Nanobody substitutions at the helix and strand of a HalOD1 domain

A valine on a short helix lay at the centre of the site examined here, within reach of two of the binder's loops. It belonged to the HalOD1 output domain-containing protein of Halobaculum sp. DT92, and the binder was a nanobody, numbered here sequentially along its chain. All structures and binding outcomes were computational estimates, and none was measured.

Target sequence: MIVPNGGHGTRERLRTPPAHAGEVVRCDPADPDTVVDAVVEAVARASGTEPLALSPLVGVVDPDALGAVLRVATSDSTISFRYHGHDVTVRGDGRVAASDPGA

Starting nanobody: QVQLVESGGSLVQPGGSLRLSCAASGRTSGVKVIGWFRQAPGKEREFVAAIILDSDILNYADSAKGRFTLSRDNTKNTVYLQMNSLKPDDTAVYYCAAALSIEGVYSPGGYNYWGQGTQVTVSS

Here is the predicted structure of the unmutated complex.
Amino acid sequence: MIVPNGGHGTRERLRTPPAHAGEVVRCDPADPDTVVDAVVEAVARASGTEPLALSPLVGVVDPDALGAVLRVATSDSTISFRYHGHDVTVRGDGRVAASDPGA
Amino acid sequence: QVQLVESGGSLVQPGGSLRLSCAASGRTSGVKVIGWFRQAPGKEREFVAAIILDSDILNYADSAKGRFTLSRDNTKNTVYLQMNSLKPDDTAVYYCAAALSIEGVYSPGGYNYWGQGTQVTVSS
Repeated sequence: MIVPNGGHGTRERLRTPPAHAGEVVRCDPADPDTVVDAVVEAVARASGTEPLALSPLVGVVDPDALGAVLRVATSDSTISFRYHGHDVTVRGDGRVAASDPGA
Repeated sequence: QVQLVESGGSLVQPGGSLRLSCAASGRTSGVKVIGWFRQAPGKEREFVAAIILDSDILNYADSAKGRFTLSRDNTKNTVYLQMNSLKPDDTAVYYCAAALSIEGVYSPGGYNYWGQGTQVTVSS
């Protein structure tokens, strides 16, 4: 059943903040672990989902390919891909953001 | 081994849109990247956008960000460049190119195969 106001009583407006599509998470693009963490965090914020509840990034995007392109990117480069139904953008300067599903 | 054919270039007014197509054929199994470059008269060929085919990782030059969108049709080995909000500065011959490695994605020298180009002209 779709619940119009969340069916969660008086805390609907406070239960989960609205998805934070476009909110920037920062990483060190030279450090692959920080990139992966930032991507997962950006999508978690955009979807209102806990990071550990997301599908693993490696199952959706080849992190080695992402790392390879980031190693040659300039600070002006924009790299994007889909993850968990969101368009994820990684900039060569380390800014990571995710947009709404289907955007 | 790989042939690339661009299409879709045309004359349009500023603010208009075009969709360019790049059809790849031949021995394409080793191709890792399809890229779009452009060359205006008197200028060097410059990177516009590229897709890394394994995971559909999209790469955009700053001049293309927010206005141009890559997509593809896997069943036809065709990559599209949707160009919106076109400006006179976008006037150029647009080239499709294919690379066998990711390392040179932003550089013309990193690409092994090139199409013959399609002319895009943006003028009032």

That valine was the target's V69. In the starting model, the binder's CDR3 covered it and neighbouring residues through I102 and Y106. In CDR2, I52 also touched V69, while I57 lay against the target's V61, A65 and L66. The binder's L58 and Y60 formed backbone hydrogen bonds with S80 and T78 of a nearby target strand.

The first step changed L to S at position 58, N to F at 59 and Y to H at 106. With these substitutions included, the binder was predicted to fall far behind the starting design. No reliable complex emerged, so the new contacts were unknown. Histidine offered less nonpolar surface where tyrosine had covered the target's V69, V72 and A73, although either CDR2 change could also have been responsible.

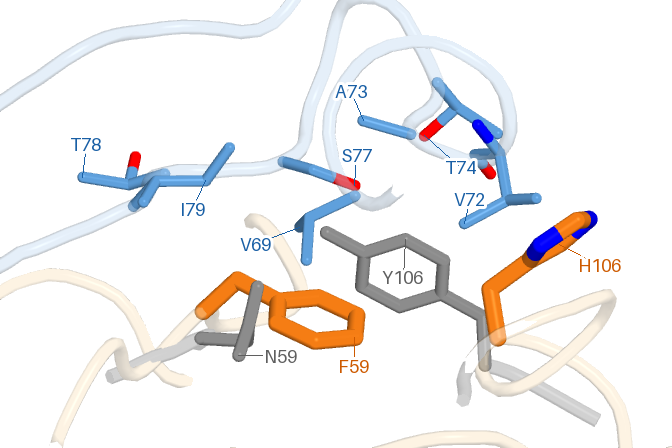
Y to H at 106 and N to F at 59 near target V69, V72 and I79, with old side chains gray, new ones orange and target residues blue. Throughout, dashed lines are the polar contacts of just the one model drawn; the text goes by what most predictions agree on, which may be fewer bonds.

The second step combined L to N at position 58, N to S at 59 and V to P at 105. Evaluation suggested much poorer binding, again without a dependable pose. The binder's N59 and V105 had only grazed the target, so lost packing explained little. Proline restricts the backbone and may have distorted CDR3.

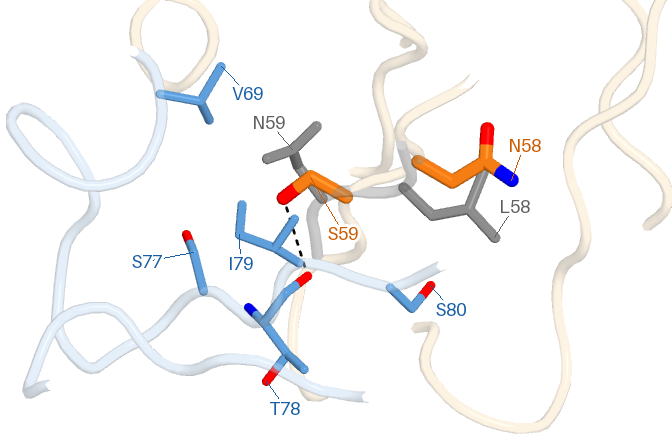
L to N at 58 and N to S at 59 beside target T78, I79 and S80.

For D to P at position 54, N to R at 59 and Y to F at 106, the predicted outcome was a greatly destabilized complex. The binder's D54 had sat near the like-charged D62 of the target, but any benefit from removing that charge was hidden in a variant that could not be placed with confidence.

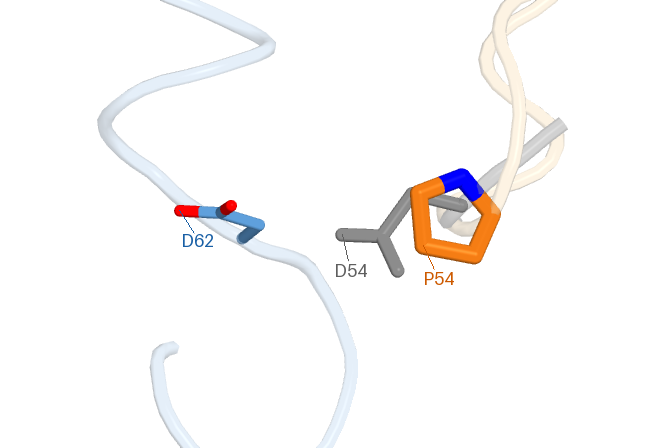
D to P at 54, laid onto the earlier pose, near target D62.

The fourth step introduced L to Y at position 58, E to Y at 103 and Y to E at 106. So substituted, the binder was expected to underperform the starting design. Its Y58 kept the backbone bond to the target's S80, and Y103 gained packing against A68. E106 formed hydrogen bonds with the target's T74 and S77 but no longer covered V69 and V72, while the binder's S55 lost its contacts. The polar gains probably did not repay the lost nonpolar cover.

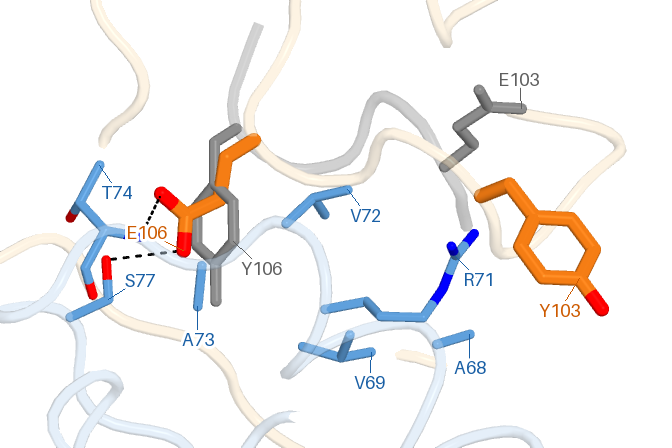
Y to E at 106 and E to Y at 103 near target A68, V72, T74 and S77.

Assessment of I to P at position 52, N to K at 59 and Y to K at 106 pointed to far weaker predicted binding. No credible pose was found. The binder's I52 and Y106 had both rested on the target's V69, and a proline and a charged lysine were plausibly poor replacements on that hydrophobic surface.

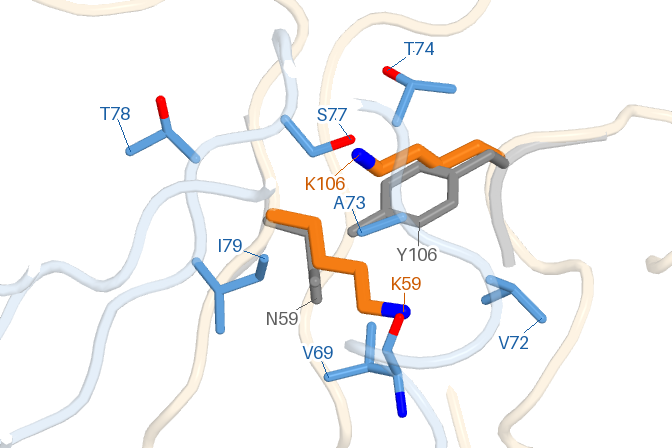
Y to K at 106 and N to K at 59, laid onto the earlier pose, near target V69, V72 and I79.

The sixth step made I to V at position 52, D to Y at 54 and V to P at 105, and the computed result was severe destabilization. Valine shortened a side chain that had reached the target's V69, and the CDR3 proline recurred, but with the pose uncertain their effects could not be separated.

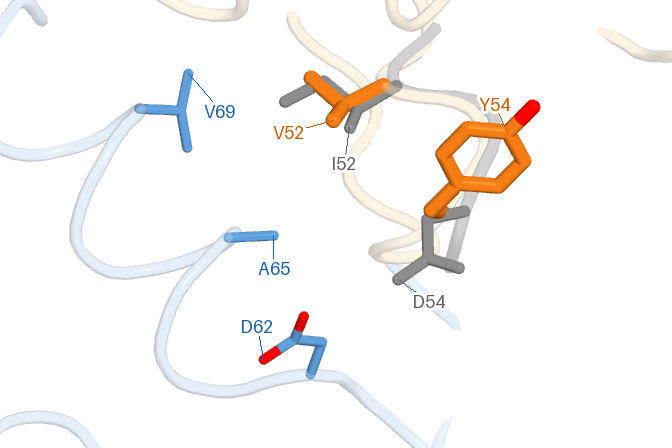
D to Y at 54 and I to V at 52, laid onto the earlier pose, near target D62, A65 and V69.

When it carried I to L at position 52, L to H at 58 and N to F at 59, the binder was predicted to trail the starting design by a wide margin. Its position on the target was unresolved. As in the first step, a phenyl ring may have been too bulky where asparagine had skimmed the target's V69, T78 and I79.

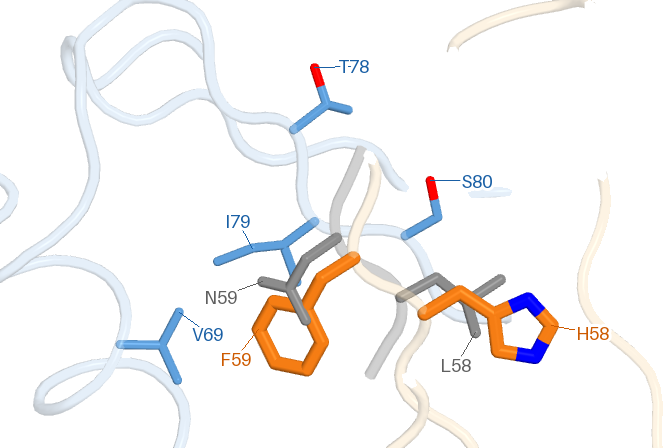
L to H at 58 and N to F at 59 beside target V69, I79 and S80.

The eighth step tested N to Y at position 59, V to L at 105 and Y to F at 106. Modelling suggested much poorer binding and yielded no trustworthy pose. Every variant with a large residue at binder position 59 had now behaved this way, consistent with limited room beside the target strand.

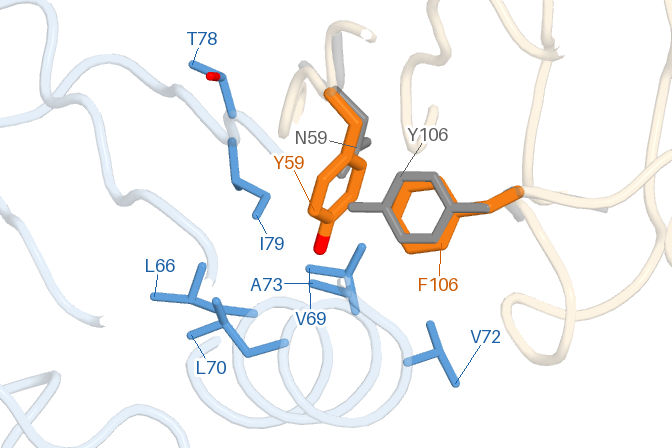
Y to F at 106 and N to Y at 59, laid onto the earlier pose, near target V69, V72 and I79.

The predicted effect of D to E at position 54, S to E at 55 and Y to F at 106 was a less stable complex. The binder's E54 made no lasting contact, and E55 traded serine's hydrogen bond to the backbone of the target's D62 for packing on D62 and A65, with like charges close together. F106 kept the tyrosine's contacts and added the target's S77. These mixed changes did not identify the cause, and the starting design remained the best design so far.

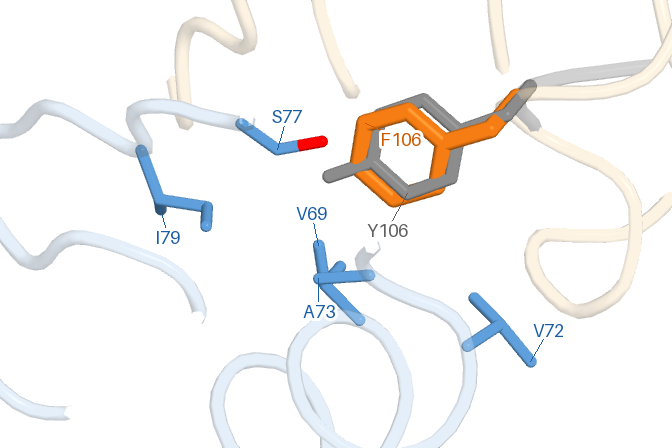
Y to F at 106 against target V69, V72, A73 and S77.

The tenth step brought S to E at position 55, L to T at 58 and N to S at 59. With these in place, the binder was predicted to outbind the starting design, and all three were carried forward. Its E55 lay across the target's V61, D62 and A65 despite the like charge. T58 kept the backbone bond to S80, while S59 bonded to the backbone of T78 and touched I79. The binder's Y60 lost its bond to T78, and I57 exchanged the target's A65 for I79 and F81. A small serine and a strand-favouring threonine may have seated CDR2 better, although E55 and S59 had each appeared in a losing combination.

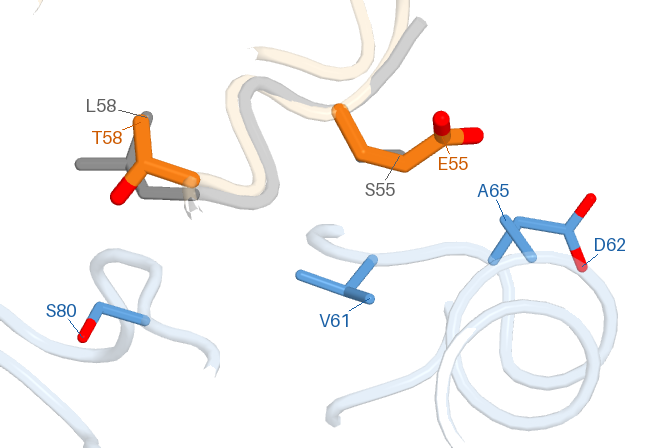
S to E at 55 and L to T at 58 near target V61, D62, A65 and S80.

Evaluating T to L at position 58, Y to F at 106 and G to D at 109 suggested far poorer binding than that of the best design so far. The binder's F106 still covered the helix, and D109 made no persistent contact. L58 retained its backbone bond, but I57 withdrew from the target's I79 and F81, and S59 lost its bond to T78. This return toward the starting arrangement hinted that threonine had supported the new fit.

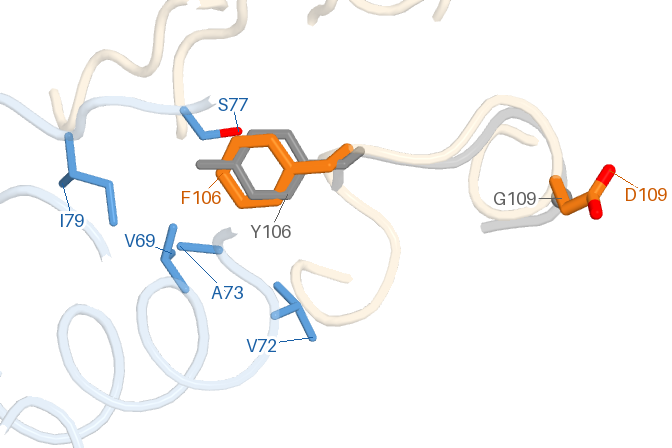
Y to F at 106 and G to D at 109, with target V69, V72, A73 and S77.

For D to S at position 56, I to M at 57 and I to V at 102, the computed outcome was an essentially unchanged complex, and none was retained. The binder's position 56 remained peripheral. M57 added the target's V61 and A65 to the existing L66, I79 and F81 contacts, whereas the shorter V102 lost A65 and A68 and held only V69. Gain and loss may have cancelled.

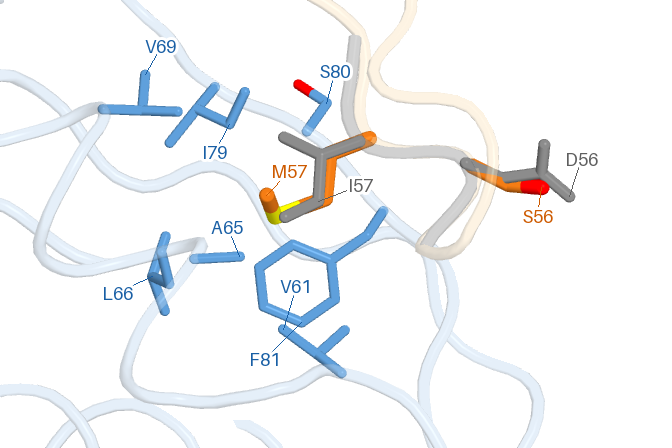
I to M at 57 and D to S at 56 near target L66, I79, S80 and F81.

The thirteenth step joined I to M at position 57, I to L at 102 and Y to W at 106. This binder was expected to outbind the best design so far, and it took that place. Its M57 and L102 touched the same target residues as the isoleucines had, while W106 covered V69, V72 and A73 and extended to S77. The binder's I52 left V69, and S59 left I79. The broader ring and the absence of branching next to the backbone at 57 and 102 may have improved the fit, but no substitution was isolated.

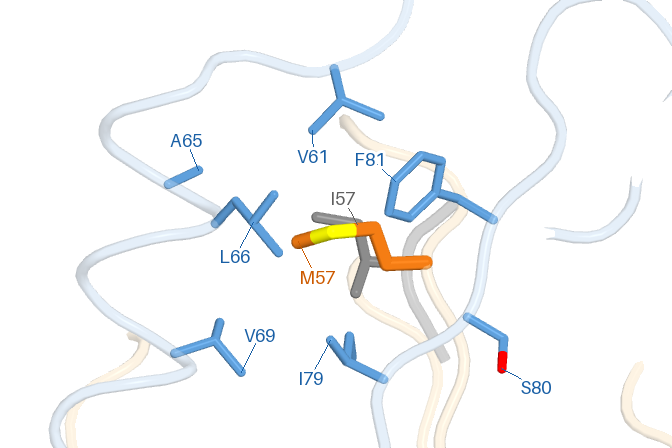
I to M at 57 among target L66, I79 and F81.

Modelling E to L at position 55, M to D at 57 and S to T at 59 indicated much weaker binding, with no convincing pose. The likeliest cause was the aspartate, which brought a charge to where methionine had nestled among the target's hydrophobic L66, I79 and F81.

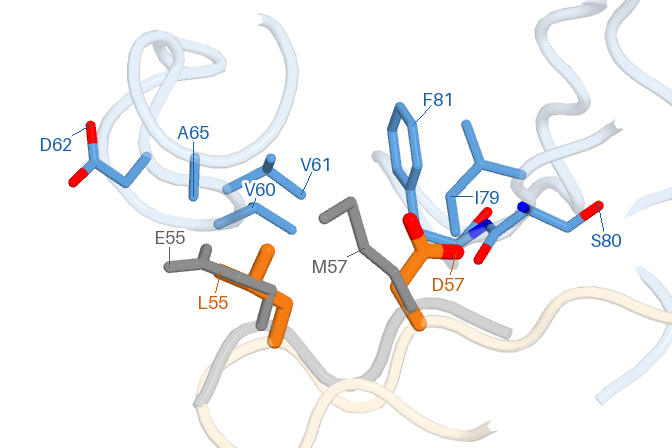
M to D at 57 and E to L at 55, laid onto the earlier pose, near target V61, D62, I79 and F81.

The fifteenth step reverted E to S at position 55, M to I at 57 and L to I at 102, with a large predicted loss of stability. The binder's S55 only brushed the target, I57 gained V61 and A65 but lost F81, and I102 shifted from A65 toward V72. New contacts elsewhere evidently did not compensate.

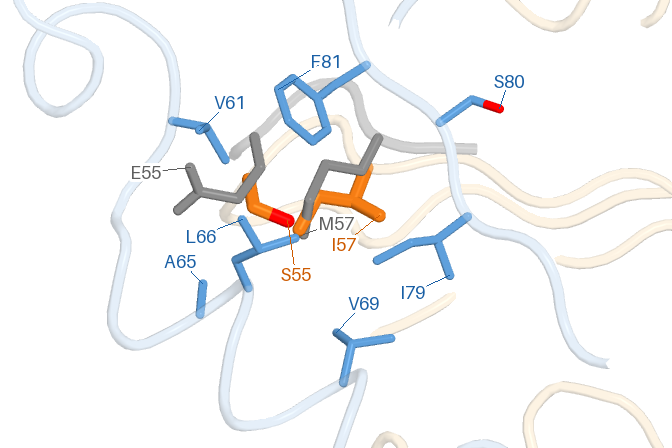
M to I at 57 and E to S at 55 near target V61, A65, L66 and F81.

With M to I at position 57, T to L at 58 and L to I at 102, the binder was predicted to fall far short of the best design so far. Its L58 and I102 preserved the previous contacts, but I57 lost the target's L66 and F81, touching only V61 and I79. As in the eleventh and fifteenth steps, a large predicted loss coincided with departure from F81, suggesting that this contact mattered.

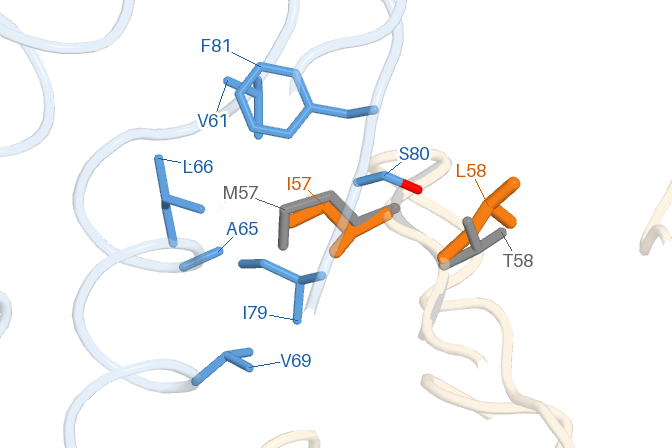
M to I at 57 and T to L at 58 near target V61, I79, S80 and F81.

The best design overall came from the thirteenth step. It differed from the start by E55, M57, T58, S59, L102 and W106, and had a confidently modelled interface and better predicted binding.

Final nanobody: QVQLVESGGSLVQPGGSLRLSCAASGRTSGVKVIGWFRQAPGKEREFVAAIILDEDMTSYADSAKGRFTLSRDNTKNTVYLQMNSLKPDDTAVYYCAAALSLEGVWSPGGYNYWGQGTQVTVSS

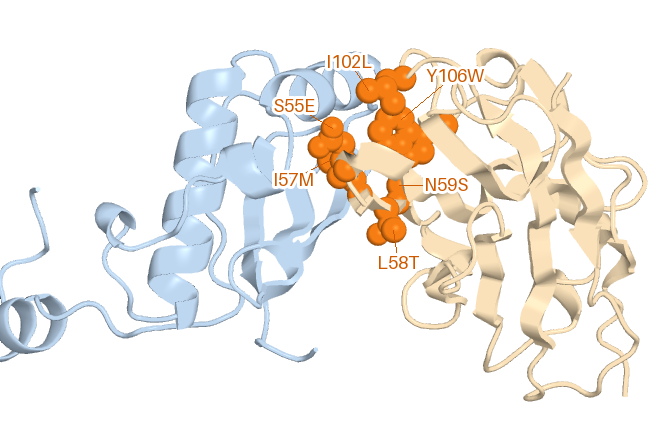
The whole final complex, with the target pale blue, the binder pale orange and side chains differing from the start as orange spheres.

Taken together, the predictions favoured a binder that covered the target's helix with hydrophobic side chains while hydrogen bonding to its strand. Binder position 57 suited methionine or isoleucine reaching L66, I79 and F81. Position 102 suited an aliphatic residue such as leucine over A65, A68 and V69, and position 106 a large aromatic, tryptophan in the best design, over V69, V72 and A73. Along the strand, threonine at 58 and serine at 59 were favoured, bonding to S80 and T78, while glutamate at 55 was tolerated beside D62. The predictions argued against large residues at 59, charges at 57 or 106, and the prolines tried at 52, 54 and 105; phenylalanine at 106 also appeared only in losing variants. Because substitutions always came in groups, these preferences remained inferences from combinations.